Engineer: The site on POP5, a protein subunit of ribonucleases P and MRP, mixes exposed aromatic rings with arginines and open backbone groups. How does a 71-residue minibinder cover the greasy parts while satisfying the polar ones?

The target is: MVRFKHRYLLCEVVSDDPRCRLSLEDRVLGCLVRDTIARVHGTFGAAACSIGFAVRYLNAYTGVVLLRCRKEFYRLVWSALPFITCLENKGQRYPCFLNTLHVGGTIRTCQKFLIQYNRRQLLILLQNCTDEGEREAIQKSVTRSCFLEEESAGEELSDSGGEEAAGAME

The starting binder is: NEFFIKMINNIERLISVLEEEPDESFEGEERVIRLRKQFLEEVKEMYSSGNFDPEEVPELVEKLLEEYQSQ

Here is the predicted structure of the unmutated complex.
């Protein structure tokens, strides 16, 4: 069996309506991505990209998604993502898009990026705080974000290709 | 407002990556880049004209993709 190298697209589902995330499922998103690739790159391009493609992580509460692609095709996948502009599930349709935060060679490097990203976002909220009550609420939210870091570390998201030479591709 | 700003930045980043490291092994990459630039310009026009309705973006994409696929 041939061993393939992967790339991981760390994305955030952005929407004006928070109900959009309640319709966010692995299968729905995976199908949507594949269909969009077919429209942009044709059926042969879509077939090539499907090999090794997976929705590796999806958190509907945060909107965070991790897409796995083969190293050879990640640009085709990434270049199709901007044309995903709504999410439809069970008769509900919500405008949204996938904001690509990071492209990594391993799940671990994407996880480390996400932790740093979340920390920066929460620090920005603290800097913009104008009320002591709001500051305390944000502080509790920061503590909960730290729980996510602990849960992620304890869970340890791993991939069969996580030890690949991803750093050398930087 | 933030929705469109993030969308514009997201598209701009992708275009920058594609242009800095062209992949000549993929036929039609230039055509794909032009499609993205066209999409980017249309979104910027919506934003600059004060149109912040996210529902219009899917309609824009459908039009762009239909024209693209007919070529």
């Amino acid at each position: 069996m041939v061993r393939f190298k992967h790339r991981y697209l760390l994305c955030e589902v952005v929407s004006d309506d928070p109900r959009c995330r309640l319709s966010l499922e692995d299968r729905v998103l995976g199908c949507l991505v594949r269909d969009t690739i077919a429209r942009v790159h044709g059926t042969f391009g879509a077939a090539a990209c499907s090999i090794g493609f997976a929705v590796r992580y999806l958190n509907a509460y945060t909107g965070v998604v991790l897409l796995r692609c083969r190293k050879e095709f990640y640009r085709l996948v990434w270049s199709a993502l901007p044309f995903i502009t709504c999410l439809e599930n069970k008769g509900q349709r919500y405008p949204c898009f996938l904001n690509t935060l990071h492209v990594g060679g391993t799940i671990r490097t994407c996880q480390k990026f996400l932790i740093q990203y979340n920390r920066r976002q929460l620090l920005i909220l603290l800097q913009n705080c104008t009320d002591e009550g709001e500051r305390e609420a944000i502080q509790k939210s920061v503590t909960r974000s730290c729980f996510l870091e602990e849960e992620s570390a304890g869970e340890e998201l791993s991939d069969s290709g996580g030890e690949e030479a991803a750093g050398a591709m930087e | 407002n933030e929705f469109f700003i993030k969308m514009i930045n997201n598209i701009e980043r992708l275009i920058s990556v594609l242009e800095e490291e062209p992949d000549e092994s993929f036929e039609g990459e230039e055509r794909v880049i032009r499609l993205r630039k066209q999409f980017l310009e249309e979104v910027k026009e919506m934003y600059s004209s004060g149109n912040f309705d996210p529902e219009e973006v899917p309609e824009l994409v459908e039009k762009l993709l239909e024209e693209y696929q007919s070529q």

Analyst: Its three helices lie across the target's helices and strands. Every structure and outcome here is a computed prediction, untested by experiment.

Engineer: The first trial makes N10F and P22V. Binder Asn10 touches target Phe97 and Asn99 and hydrogen-bonds to the backbone of Leu98 and Thr100; Pro22 grazes target Arg75. Is the interaction likely to be reinforced?

Analyst: No, it is predicted to be badly undermined, with no reliable binding geometry. Phenylalanine cannot make the amide's hydrogen bonds, a plausible cause, though P22V may contribute.

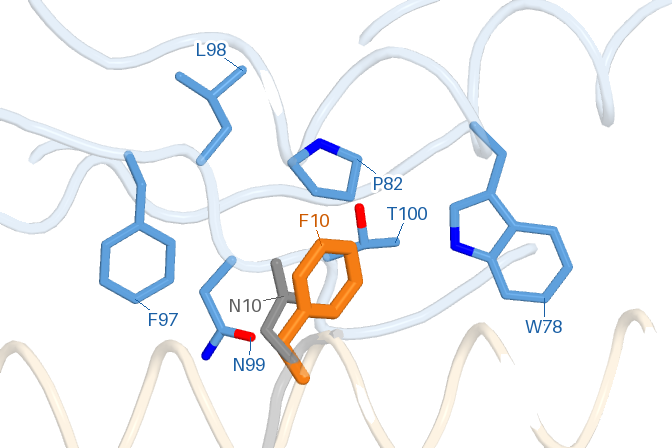
N10F near target Phe97, Leu98, Asn99 and Thr100, with the old side chain gray, the new one orange and the target's residues blue. Throughout, dashed lines are the polar contacts of just the one model drawn; only those that persist from model to model count as bonds in the text.

Engineer: Take F3H and E66Q. Binder Phe3 rests against target Val14, Ser15, Asp16, Cys96 and Phe97, while Glu66 skims Arg39. Does affinity rise or fall?

Analyst: Predicted affinity falls sharply, and the binder's placement becomes uncertain. A more polar ring or the lost charge could be responsible.

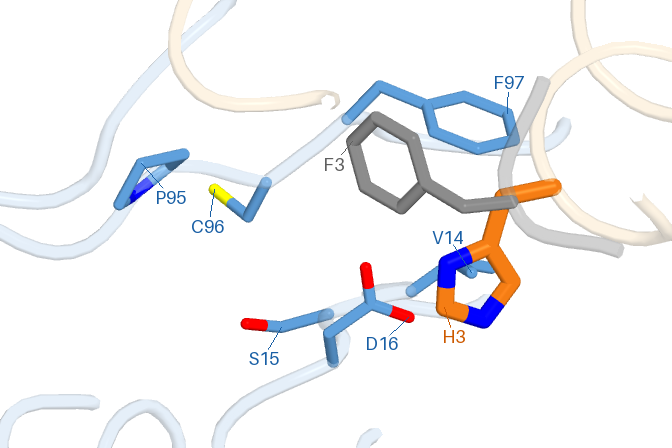
F3H with target Val14, Ser15, Asp16, Cys96 and Phe97.

Engineer: Suppose we swap in E21I and E55Q. Binder Glu21 hydrogen-bonds through its backbone to target Arg75; Glu55 forms a salt bridge with Arg93 and touches Pro95. An upgrade?

Analyst: No, a predicted downgrade. Ile21 keeps the backbone bond and Gln55 still meets Pro95, but the salt bridge disappears, which may explain the loss.

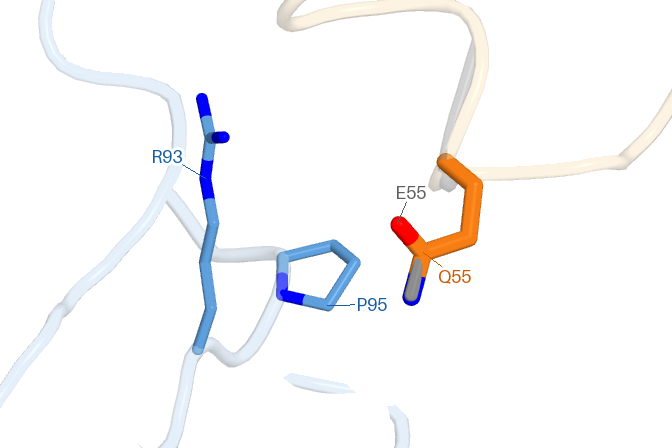
E55Q with target Arg93 and Pro95.

Engineer: Binder Lys6 lies against target Val14 and Phe97, and Arg13 hydrogen-bonds to Thr100's backbone. Would K6W and R13E strengthen the interaction?

Analyst: No, they are expected to weaken it severely, leaving no trustworthy arrangement. Tryptophan may crowd the strands, and glutamate cannot replace arginine as a hydrogen-bond donor.

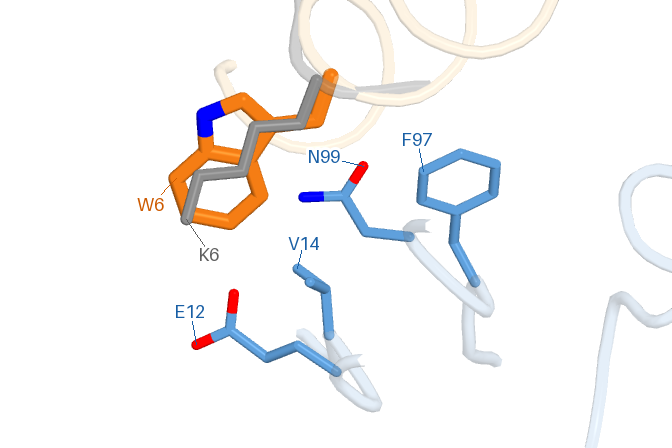
K6W with target Glu12, Val14, Phe97 and Asn99.

Engineer: E21Y and P22W replace the loop residues that bond to and graze target Arg75. Is affinity gained or lost?

Analyst: Much is lost, by prediction. Neither ring adds a contact, and binder Lys6, Leu65 and Tyr68 each lose one. Perhaps the altered loop shifts the whole binder.

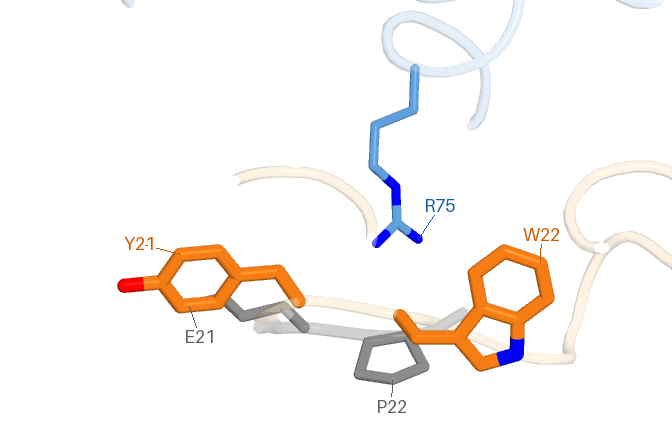
E21Y and P22W with target Arg75.

Engineer: Would F3R with F39W be an upgrade? Binder Phe3 covers the patch around target Val14, and Phe39 meets target Pro82 and Phe83.

Analyst: No, a steep predicted downgrade, without a dependable docked structure. Charge on a greasy patch or extra bulk at position 39 could each interfere.

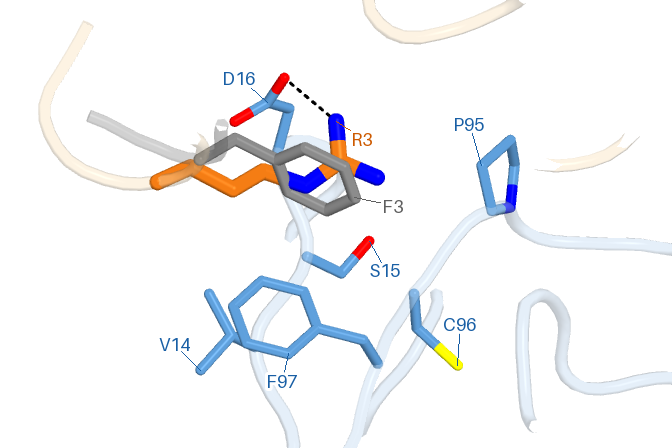
F3R with target Val14, Ser15, Asp16, Cys96 and Phe97.

Engineer: Consider L18F and E21D. Binder Leu18 only brushes target Arg75 and Ser79, and Glu21 has its backbone bond to Arg75. Is binding likely to be reinforced?

Analyst: Yes, greatly in the prediction, and this becomes the running best. Phe18 nestles against target Arg75, Trp78 and Ser79 and adds a backbone bond to Arg75. Asp21 keeps its bond and gains a salt bridge there, while binder Glu24 engages target Tyr74 and Arg75. The ring probably fills spare room, but the edits share the credit.

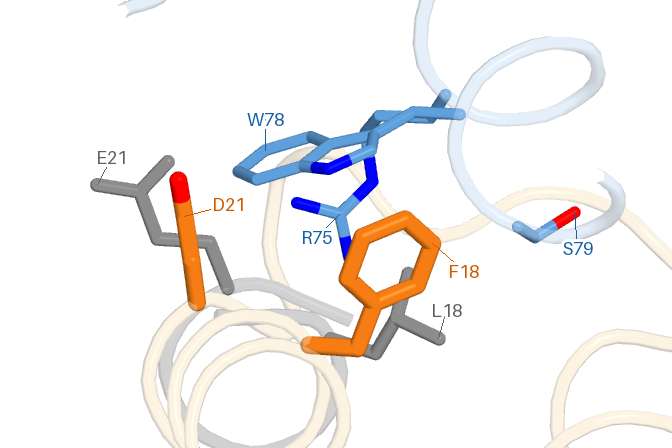
L18F and E21D with target Arg75, Trp78 and Ser79.

Engineer: From there, try D21S and P58V. Binder Asp21 has that salt bridge and backbone bond; Pro58 contacts target Thr85, Cys86 and Arg93. What happens to affinity?

Analyst: It gains in the model, so both edits join Phe18 in the running best. Ser21 keeps only the backbone bond, making the salt bridge look dispensable. Val58 contacts target Thr85, Cys86 and Pro95; it may fit better, or steady its helix by restoring the backbone NH that proline lacks.

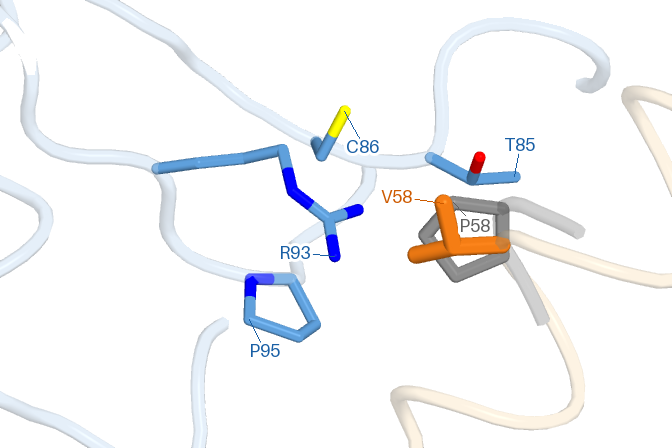
P58V with target Thr85, Cys86, Arg93 and Pro95.

Engineer: Suppose someone adds K6R and P54A. Binder Lys6 touches target Val14 and Phe97, and Pro54 touches Pro95. Better binding?

Analyst: More of a predicted wash, so neither is kept. Both retain their contacts, and Arg6 adds a salt bridge to target Glu12 and a hydrogen bond to Tyr117. Such pairings may barely repay the water they displace.

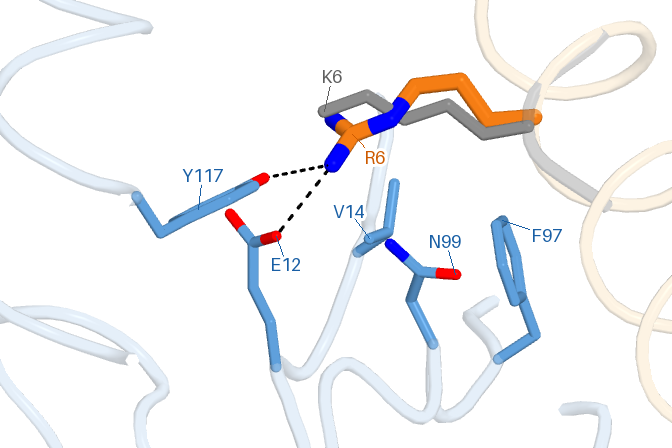
K6R with target Glu12, Val14, Phe97 and Tyr117.

Engineer: Pair P54A with Y68H. Binder Pro54 meets target Pro95; Tyr68 leans on Val40 and hydrogen-bonds to its backbone. Does that reinforce the interface?

Analyst: No, predicted binding is left about as it is. Ala54 and His68 reproduce those contacts, suggesting that smaller side chains can do both jobs.

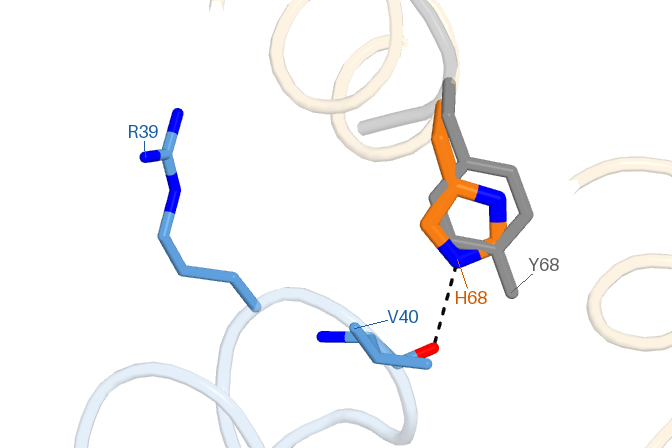
Y68H with target Arg39 and Val40.

Engineer: With F26Q and E27S, is affinity gained or lost? Binder Phe26 sits against target Leu76, and Glu27 skims Arg75.

Analyst: Neither, as modelled. The replacements make no lasting target contact, so this stretch of loop probably contributes little.

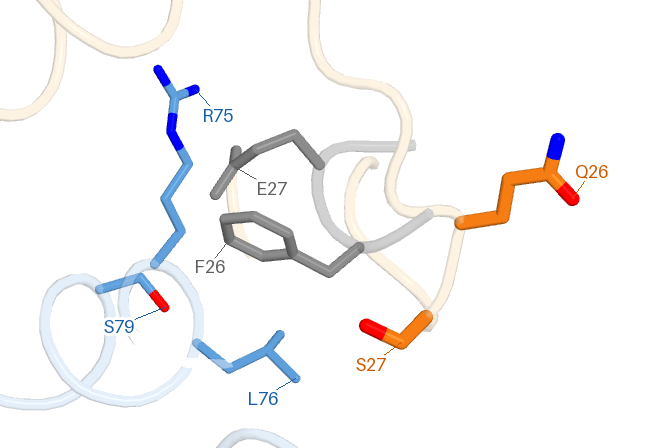
F26Q and E27S with target Arg75, Leu76 and Ser79.

Engineer: Binder Asp23 grazes target Arg75, and Leu35 contacts Phe83. Would D23E and L35M be an upgrade?

Analyst: No, a computed downgrade. Glu23 loses touch, while Met35 still reaches Phe83. Despite new loop contacts, binder Tyr68 lets go of target Val40 and Gln69 loses its hydrogen bond to Arg39, so the third helix's weakened grip may be responsible.

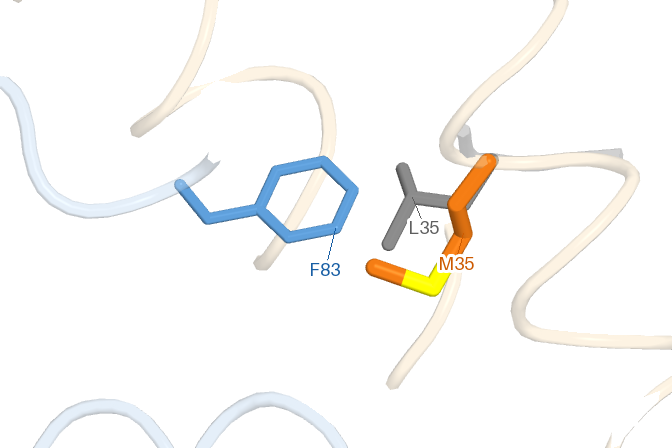
L35M with target Phe83.

Engineer: Next come F18Y and L65I. Binder Phe18 lies among target Arg75, Trp78 and Ser79, and Leu65 against Arg39 and Phe83. Is the interaction likely to strengthen?

Analyst: No, it is predicted to weaken greatly. Ile65 keeps both partners, but Tyr18 retains only a faint touch on Arg75. The hydroxyl may not fit there, although isoleucine's branching could also matter.

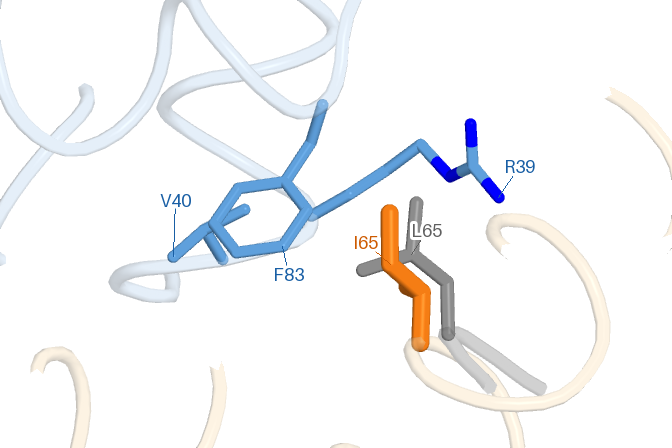
L65I with target Arg39, Val40 and Phe83.

Engineer: How does affinity respond to M7F and E66H? Binder Met7 touches target Phe97, and Glu66 brushes Arg39.

Analyst: Predicted affinity drops steeply. Both contacts persist, and binder Asn10 slips from target Asn99, which hardly explains so large a fall. Both trials removing Glu66 fare badly, so its charge may matter, but neither isolates it.

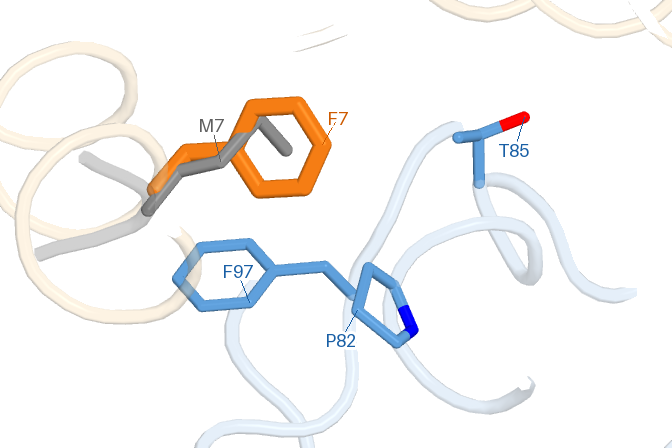
M7F with target Pro82, Thr85 and Phe97.

Engineer: Suppose we make R13Q and Q69W. Binder Arg13 bonds to target Thr100's backbone; Gln69 touches and hydrogen-bonds to Arg39. An upgrade?

Analyst: No, a large predicted downgrade. Gln13 bonds to the backbone of target Ala168 instead. Trp69 bonds to Arg39's backbone and spreads onto His41 and Gly42, but binder Asn10, Val57 and Leu65 each lose a contact. The binder may be pulled out of position.

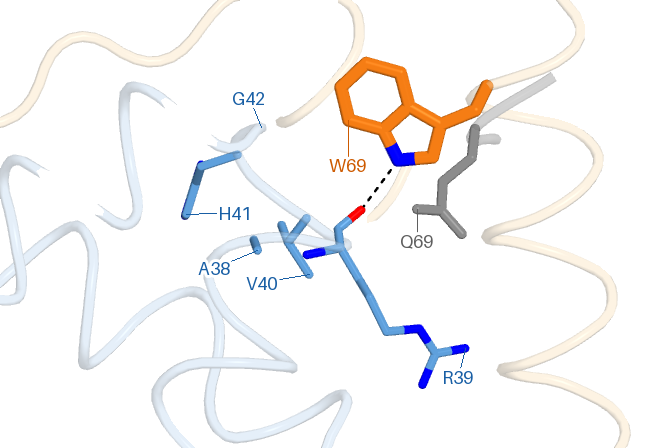
Q69W with target Arg39, His41 and Gly42.

Engineer: Binder Glu27 skims target Arg75, and Val32 meets Val40 and His41. Would E27R and V32M reinforce binding?

Analyst: No, they undermine it in the prediction. Arg27 finds no stable partner. Met32 additionally reaches target Phe83, but binder Lys6 leaves Phe97 and Val57 leaves Thr85. The longer side chain may act as a wedge.

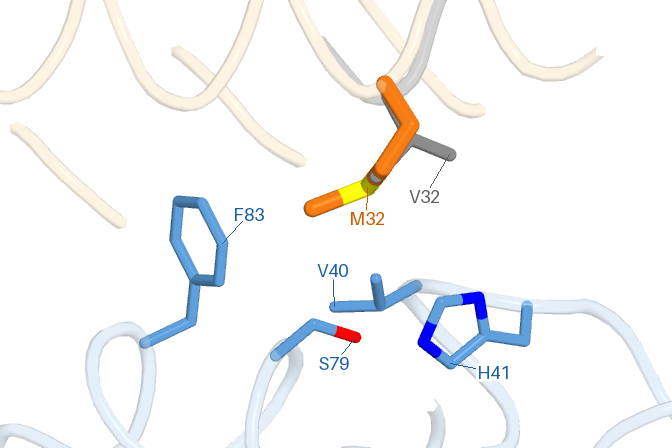
V32M with target Val40, His41 and Phe83.

Engineer: Try F3H with F39L. Binder Phe3 spans target Val14 to Asp16 plus Cys96 and Phe97; Phe39 meets Pro82 and Phe83. Gain or loss?

Analyst: Neither is predicted. His3 touches Val14 and Asp16, hydrogen-bonding to the latter, and Leu39 keeps both partners. The new bond may offset lost packing. Histidine is tolerated here, so the earlier F3H collapse may reflect E66Q or the different parent design.

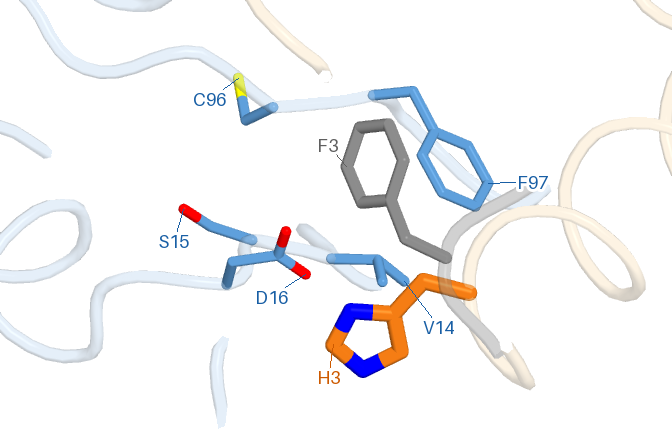
F3H with target Val14, Ser15, Asp16, Cys96 and Phe97.

Engineer: Would F26A and E27I be an upgrade? Binder Phe26 rests on target Leu76, and Glu27 grazes Arg75.

Analyst: No, a predicted wash. Ala26 scarcely reaches Leu76 and Ile27 has no persistent partner, again suggesting a dispensable patch.

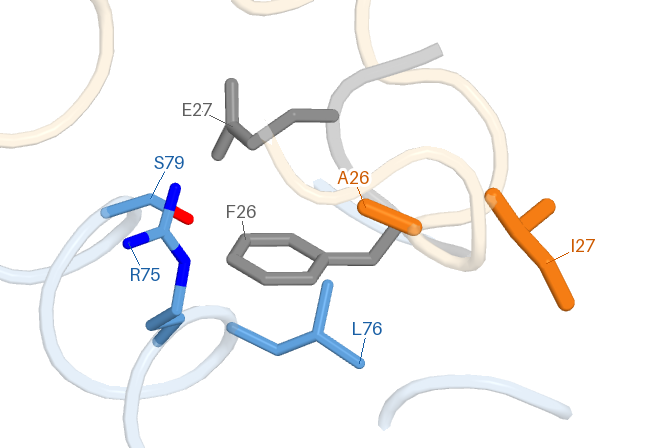
F26A and E27I with target Arg75, Leu76 and Ser79.

Engineer: Which design comes out best overall?

Analyst: The one carrying L18F, E21S and P58V, predicted to bind far better than the start, with a confidently modelled interface.

Its sequence is: NEFFIKMINNIERLISVFEESPDESFEGEERVIRLRKQFLEEVKEMYSSGNFDPEEVVELVEKLLEEYQSQ

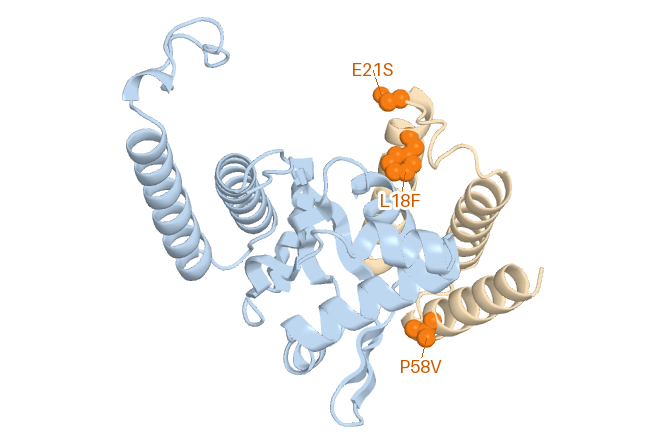
The final complex, with the target pale blue, the binder pale orange and side chains that differ from the start as orange spheres.

Engineer: So what does this target want from a binder?

Analyst: The predictions favor phenylalanine at binder position 18 beside target Trp78, valine at 58 against Thr85 and Cys86, and nonpolar side chains at 35, 39, 61 and 65 around Phe83. They favor keeping binder Asn10 and Arg13 as hydrogen-bond partners for the target's strand backbone, Glu55 opposite Arg93, and Glu62 and Gln69 beside Arg39, with a hydrogen-bonding ring at 68. Position 21 bonds through its backbone and does well with a small side chain, while 26, 27 and 54 look permissive.

They discourage tyrosine at binder position 18, removing Glu66, and large aromatics at 6, 7, 10, 21, 22 or 69, along with tryptophan at 39. Because the edits come in pairs, each preference for a single position remains an inference.